The target is the bacterial carboxysome shell protein CcmK4.

Target sequence: MSQQAIGSLETKGFPPILAAADAMVKAGRITIVSYMRAGSARFAVNIRGDVSEVKTAMDAGIEAAKNTPGGTLETWVIIPRPHENVEAVFPIGFGPEVEQYRLSAEGTGSGRR

Starting minibinder sequence: SLAEEVQELFRELLSVLVEAVEEGSFEEFEEEIEELLEKMIEAVEELKRSGDEEELEEARIRVKFIEQLIDEAKEYLEEQEEEQ

Predicted complex (target, then binder):
């Protein structure tokens, strides 16, 4: 596989995003590719790696963010085979081309009940 | 290898930052943070001499990322202290 998967995780509050980053780098062989502060007290961390490593890291990061007081897990996304257009804009966060892959933390994997 | 050393220092720095936020004190960990960051930057400078551009780019991204997190942690904790 010549392409790597992409993962992104967003929180409100700094403590959960820090805990998520720590858990992700411990759980999987992934590369942190960017950190973003999006508005007041919203933070995102973006990772790349083999699909299985990204999934493992994201699972750990999601759990860490949920279990860390001082904020909330807002959303996360895993893109196993990102299209070239997505790769071109991904490090800048959830732009229009990435929104179709976005998952809500409320239902995780579902935007509606 | 130097790239693995950068990765290990990065993980260690993240762990120290998590601890600083949990304890509520940046000052208590500041010397350790500075020492680890200095070692990390040193390893990246040595990695430049190896000539592996992909490893160097990944290492530079980690340094930039951790420097941002250090700044955010310090700012967060200073705000917590001022609001007491």
């Amino acid at each position: 596989m010549s392409q790597q998967a992409i993962g992104s995780l967003e929180t409100k509050g700094f403590p959960p995003i820090l805990a998520a980053a720590d858990a992700m780098v411990k759980a999987g062989r992934i590369t942190i590719v960017s950190y973003m502060r999006a508005g007041s007290a919203r933070f995102a961390v973006n990772i790349r790696g083999d699909v299985s490593e990204v999934k493992t890291a994201m699972d750990a990061g999601i759990e860490a963010a949920k279990n860390t007081p001082g904020g909330t897990l807002e959303t996360w996304v895993i893109i196993p085979r990102p299209h070239e257009n997505v790769e071109a804009v991904f490090p800048i966060g959830f732009g229009p081309e990435v929104e179709q892959y976005r998952l809500s933390a409320e239902g995780t994997g579902s935007g509606r009940r | 290898s130097l790239a693995e050393e950068v990765q290990e220092l990065f993980r260690e720095l993240l762990s120290v930052l998590v601890e600083a936020v949990e304890e509520g004190s940046f000052e208590e960990f500041e010397e350790e943070i500075e020492e680890l960051l200095e070692k990390m930057i040193e390893a990246v400078e040595e990695l430049k001499r190896s000539g592996d551009e992909e490893e160097l780019e990944e290492a530079r991204i980690r340094v930039k990322f951790i420097e941002q997190l250090i700044d955010e942690a310090k700012e967060y904790l200073e705000e917590q202290e001022e609001e007491q």

All structures and outcomes here are computed predictions, and none has been confirmed by experiment.

Trial 1 makes the mutation A73→M in the binder's third helix, where alanine rests against the target's F14. The design ranks about level with the starting one, which remains the baseline, the best design so far. Methionine also touches F14. Elsewhere, binder E72 gains a contact with target F43, and binder S15 loses its hydrogen bond to target D22. The longer side chain finds no new partner and seems to add little.

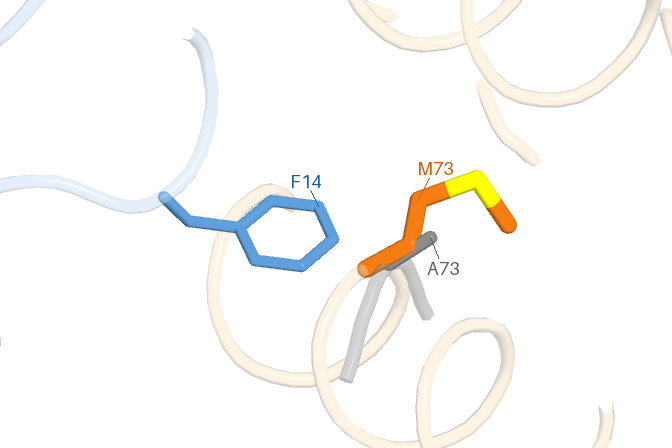
Binder mutation A73→M beside target F14, with the old side chain in gray, the new one in orange and the target's residues in blue. Dashes in these pictures mark polar contacts in a single prediction; some don't hold up in repeat predictions, and the text doesn't count them.

Trial 2 pairs E58→A with L69→I, both in helix 3. The glutamate touches target T31, and the leucine lies against target F14 and Y35. The pair scores below the baseline. Alanine has no lasting contact, isoleucine keeps both aromatic partners, and binder F65 loses target V45. Either the shortened side chain or isoleucine's different branching could be responsible.

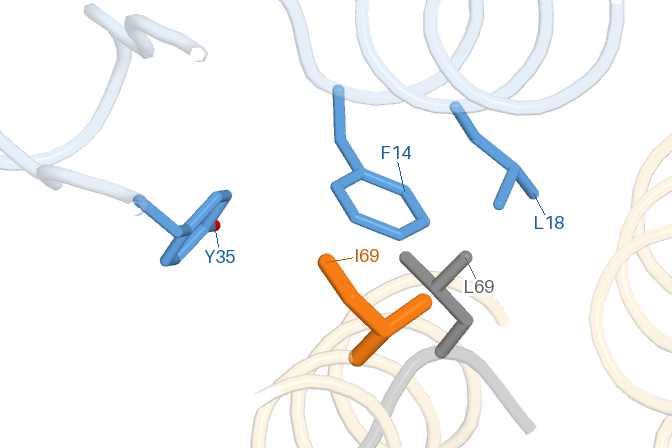
L69→I with target F14, L18 and Y35.

Trial 3 makes E58→A alone, replacing the glutamate that meets T31 on a target strand. This design ranks worse. Alanine again fails to hold T31, so losing that contact is a plausible cost in this baseline. The previous result can therefore be explained without blaming L69→I.

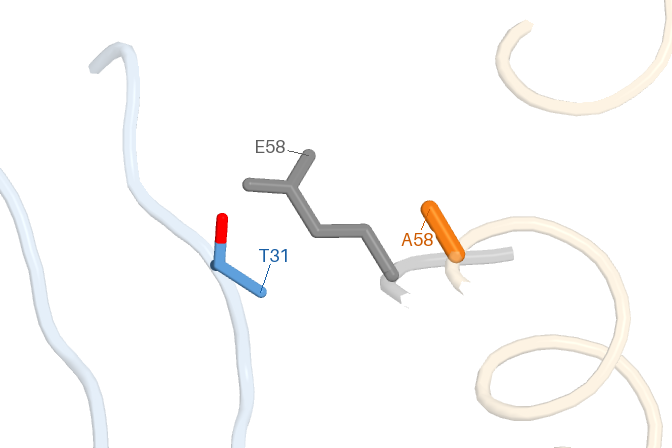
E58→A beside target T31.

Trial 4 combines V21→D in helix 1, where valine touches target P15 and L18, with E58→D next to target T31. Together they are expected to reduce affinity. Binder D21 keeps valine's neighbors, D58 only grazes T31, and binder Q68 loses target Y35. A charge against nonpolar side chains is probably costly, since it sheds water without gaining a polar partner, but this trial cannot separate the two mutations.

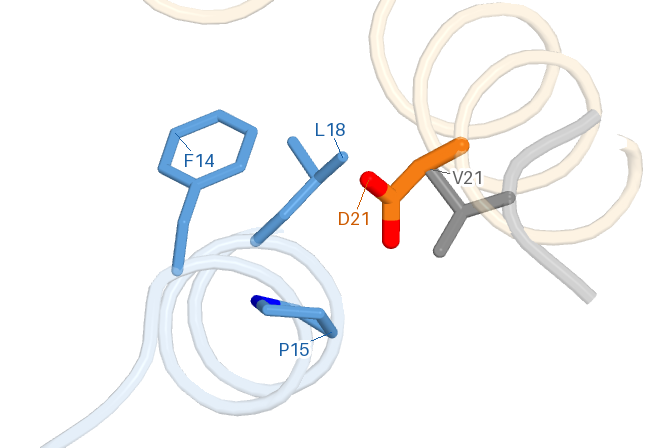
V21→D with target F14, P15 and L18.

Trial 5 introduces E72→D in helix 3. The glutamate lies against target F14 and Y35 and forms a salt bridge with target R37. The design ranks far better and becomes the baseline. Aspartate, one methylene shorter, keeps F14 and the salt bridge while adding a hydrogen bond to Y35. Binder F65 trades target V45 for V33, and binder S15 loses its hydrogen bonds to target D22 and K26. The shorter reach apparently positions the carboxylate to serve both tyrosine and arginine, outweighing those losses.

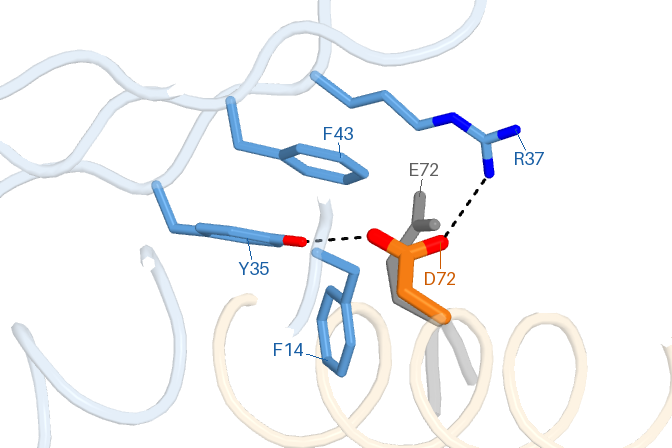
E72→D among target F14, Y35, R37 and F43.

Trial 6 tests L14→Y in helix 1, where leucine sits against A21, D22 and V25 on a target helix. By the model, this design is far less likely to bind. It cannot be placed reliably on the target, so there are no new contacts to interpret. The likely difficulty is that tyrosine's long, rigid ring does not fit a space that suits leucine.

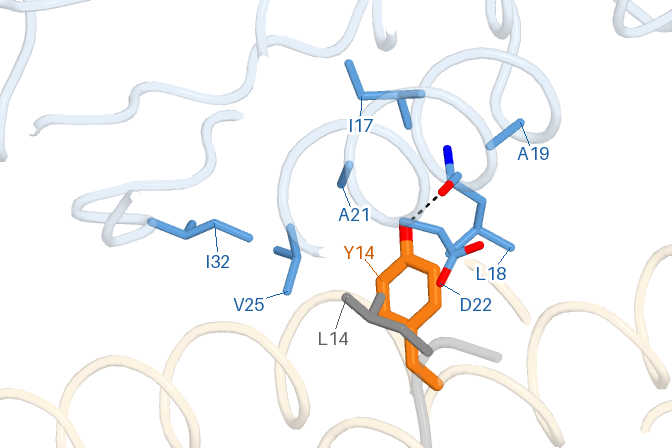
L14→Y with nearby target residues, including A21, D22 and V25.

Trial 7 brings F65→L and Q68→G into helix 3. The phenylalanine spans the target strand from I32 through Y35, and the glutamine touches Y35. The result scores above the baseline, and both mutations are carried forward. Leucine retains I32, S34 and Y35 but not V33, while glycine hardly reaches Y35. The contacts alone do not explain the gain. Less bulk may let the helix settle more comfortably, although neither mutation can be credited individually.

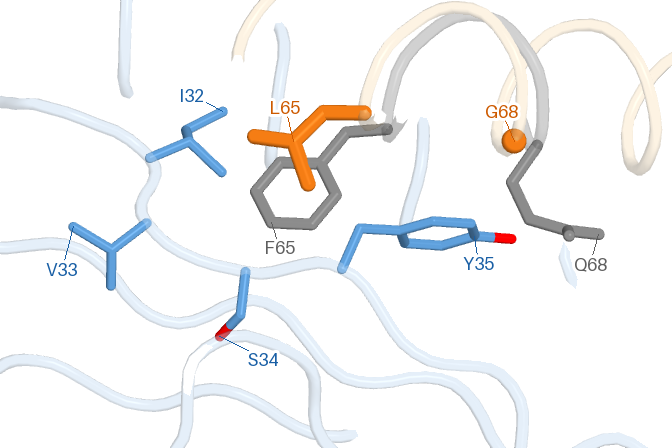
F65→L and Q68→G along target I32, V33, S34 and Y35.

Trial 8 makes Y76→P, at a helix 3 tyrosine that covers target F14 and P15. The variant is expected to be a much weaker binder. Proline holds neither partner, and the salt bridge from binder E75 to target R37 also disappears. Because proline lacks the backbone NH used in helical hydrogen bonds, it probably distorts this stretch as well as removing an aromatic contact.

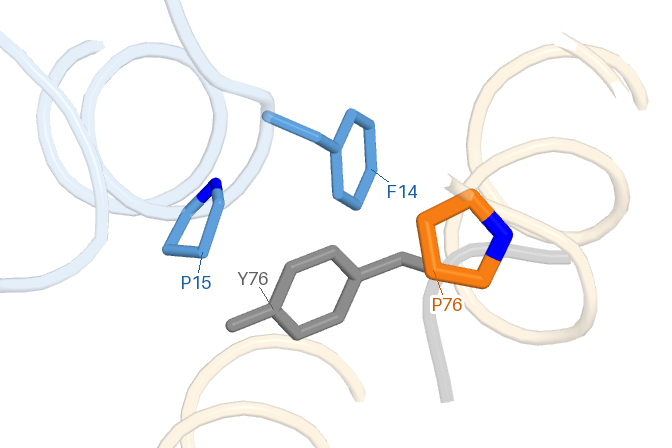
Y76→P beside target F14 and P15.

Trial 9 tries D72→I. The aspartate touches target F14 and Y35, hydrogen bonds to Y35 and pairs with R37. The mutation ranks worse. Isoleucine contacts target F14, Y35 and F43 but can make neither polar interaction. Binder L65 also loses target S34, and binder L69 loses target F14. Even among aromatic rings, nonpolar surface seems a poor exchange for a well-placed carboxylate.

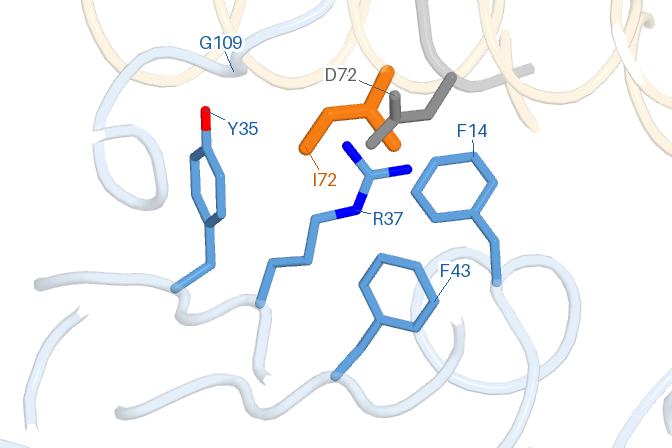
D72→I with target F14, Y35, R37 and F43.

Trial 10 joins L17→I in helix 1 to A73→F in helix 3. The leucine contacts target L18, and the alanine contacts target F14. This design scores far below the baseline. The binder docks differently, with its I17 on target F14 and its F73 on target F14 and F43. The added ring may force the shift, or the β-branched isoleucine may alter how helix 1 sits.

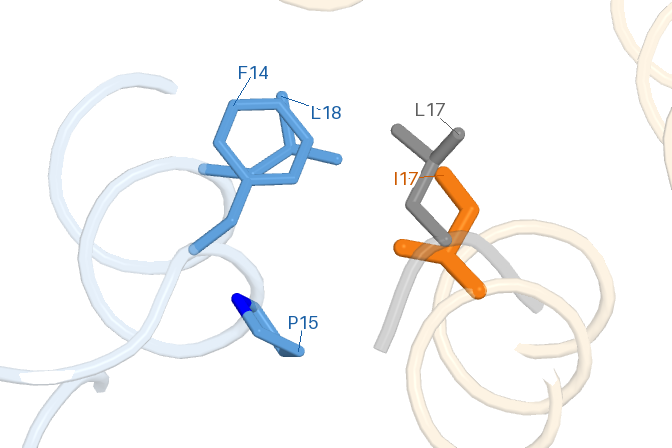
L17→I near target F14, P15 and L18, with the old binder superimposed on the new pose.

Trial 11 makes E12→Q and L65→V. The helix 1 glutamate has no persistent target contact, whereas the leucine meets target I32, S34 and Y35. The ranking is essentially unchanged, and the baseline stays. Glutamine remains outside the interface, and valine keeps I32 and S34 but loses Y35. Binder R62 gives up a hydrogen bond to the backbone of target I32, while binder I61 gains target V33, perhaps in compensation.

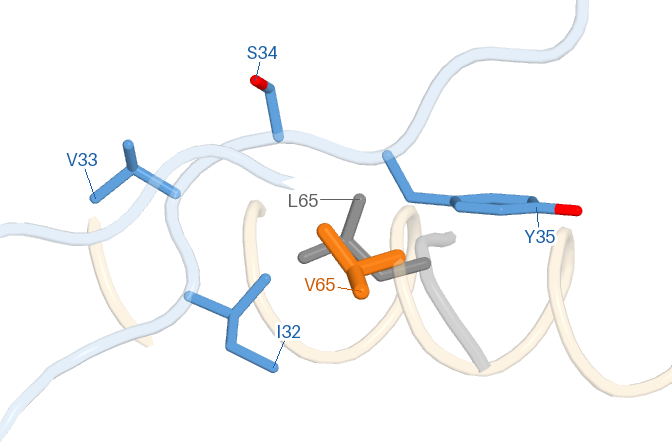
L65→V along target I32, V33, S34 and Y35.

Trial 12 couples E58→D with R62→A in helix 3. In this baseline the glutamate only brushes target T31, and the arginine donates a hydrogen bond to the backbone of target I32. Predicted affinity stays about the same, and neither mutation is kept. Neither new residue holds a target contact, which suggests that the arginine's bond contributes little, possibly because water can replace it.

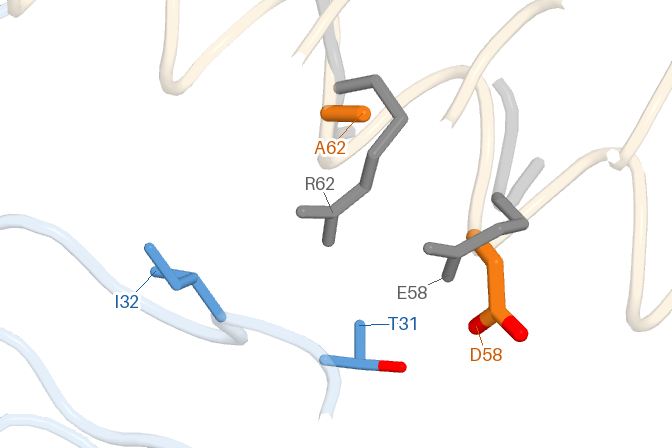
R62→A and E58→D near target T31 and I32.

Trial 13 introduces L17→F and L65→Y. The first leucine touches target L18, and the second touches target I32, S34 and Y35. The design ranks far worse. No dependable bound arrangement emerges, so contacts cannot identify the cause. One or both rings may crowd the interface. Phenylalanine was accommodated at binder position 65 in the starting design, so a ring there is unlikely to be the whole explanation.

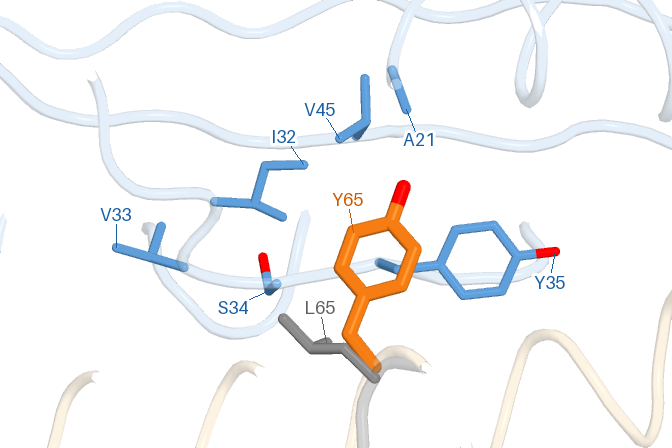
L65→Y with target A21, I32 through Y35, and V45.

Trial 14 isolates L65→V, at the leucine facing target I32, S34 and Y35. It scores on a par with the baseline and is not adopted. As in trial 11, valine loses Y35, binder R62 loses its hydrogen bond, and binder I61 picks up target V33. This site appears to accept either aliphatic residue, and E12→Q seems to have been a bystander.

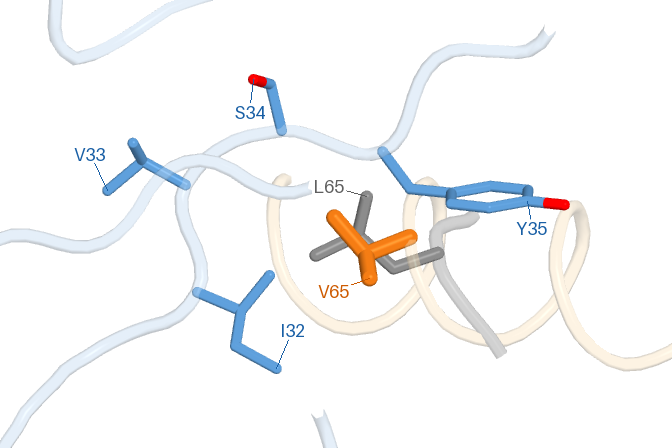
L65→V facing target residues I32 through Y35.

Trial 15 tests E58→D alone, where glutamate makes only glancing contact with target T31. The model finds binding about equally likely, so the baseline stands. Aspartate has no steady partner, but there is apparently little left to lose here. This points toward V21→D as the liability in trial 4, though only tentatively, since that baseline had a firmer contact with T31.

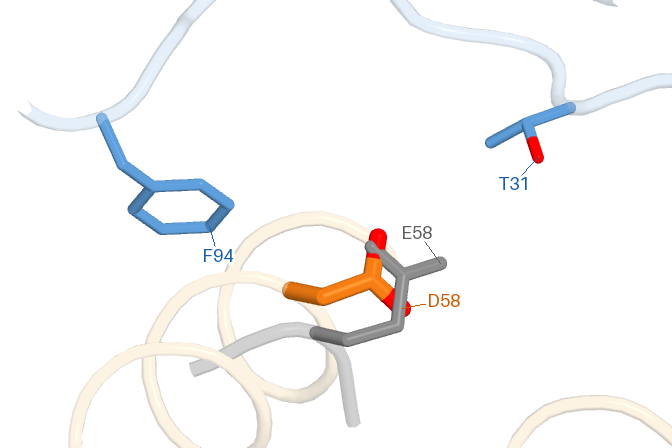
E58→D with target T31 and F94.

Trial 16 combines R11→K in helix 1 with I61→F in helix 3. The arginine leans on target V25, and the isoleucine has no regular target partner. The design ranks alongside the baseline and does not replace it. Lysine keeps V25 and phenylalanine reaches target V33, but binder L65 loses target S34. The ring may simply exchange one contact along the strand for another.

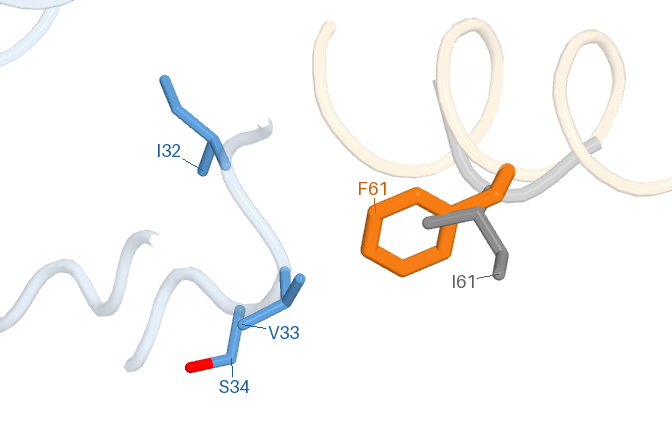
I61→F beside target I32, V33 and S34.

Trial 17 makes L69→M and D72→E. Both original residues touch target F14 and Y35, and the aspartate also hydrogen bonds to Y35 and forms a salt bridge with target R37. The variant is expected to be a weaker binder. Methionine retains only Y35. Glutamate keeps the salt bridge and touches target F14 and F43, but loses Y35. The missing hydrogen bond fits the lesson of trial 5, although methionine may share the blame.

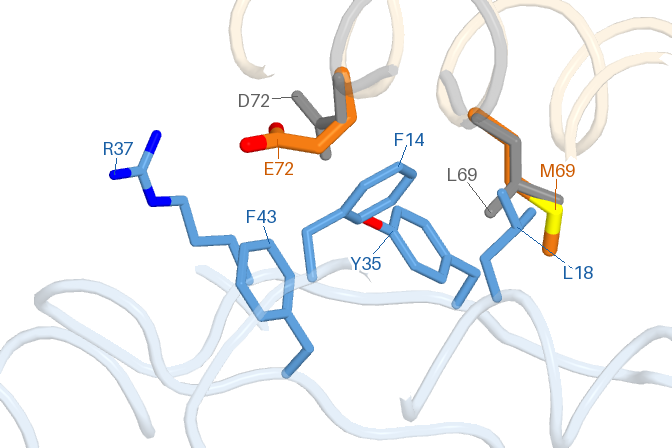
D72→E and L69→M among target F14, L18, Y35, R37 and F43.

Trial 18 applies R11→K by itself, at the arginine resting on target V25. It scores about the same, leaving the baseline in place. Lysine makes the same contact, probably because both residues offer valine a similar stretch of hydrocarbon chain.

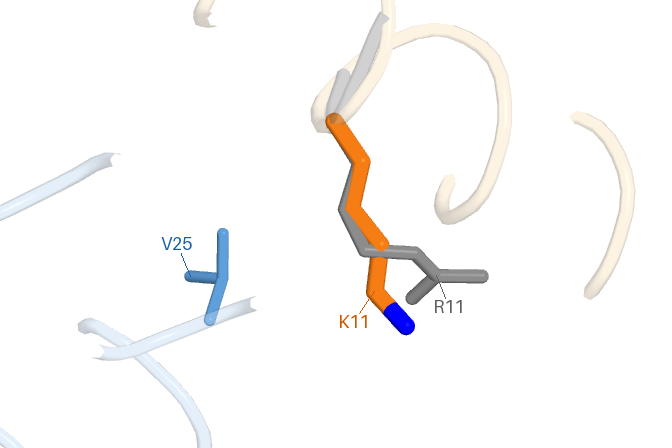
R11→K beside target V25.

The best design overall comes from trial 7. It carries E72→D, F65→L and Q68→G, ranks far better than the start, and has a confidently predicted interface.

Final sequence: SLAEEVQELFRELLSVLVEAVEEGSFEEFEEEIEELLEKMIEAVEELKRSGDEEELEEARIRVKLIEGLIDDAKEYLEEQEEEQ

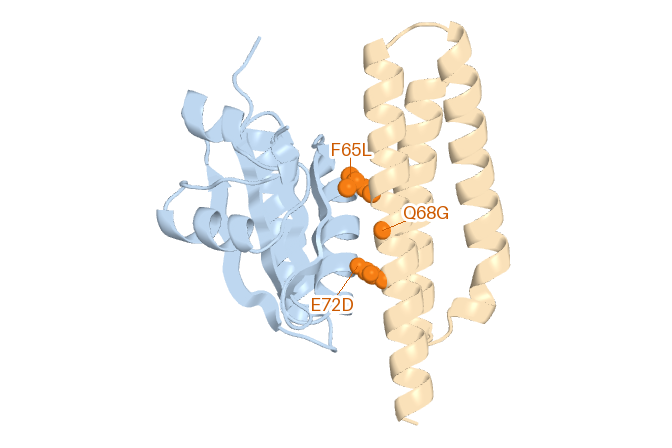
The final complex, with the target in pale blue, the binder in pale orange and the side chains that differ from the start as orange spheres.

Against CcmK4, the predictions favor a largely nonpolar face formed by two helices, together with a precisely placed acid. The clearest preference is for aspartate at binder position 72, where it engages both Y35 and R37 of the target and outranks glutamate and isoleucine. Nearby, binder L69, A73 and Y76 surround target F14, and binder E75 also pairs with R37. On helix 1, aliphatic L14, L17, V18 and V21 cover the target's helical surface from F14 to V25. Binder position 65 meets the target strand about equally well with leucine or valine, while positions 11, 12, 58, 61 and 62 tolerate the substitutions tried on the final design.

The predictions argue against tyrosine at binder position 14, proline at 76 and loss of the short acid at 72, and against alanine at 58 in the starting design. With less certainty, because these mutations came in pairs, they also discourage an acid at 21, replacing leucine at 17, tyrosine at 65 and phenylalanine at 73. Overall, they favor side chains that fit the available space, as no trial that adds bulk ranks above its baseline.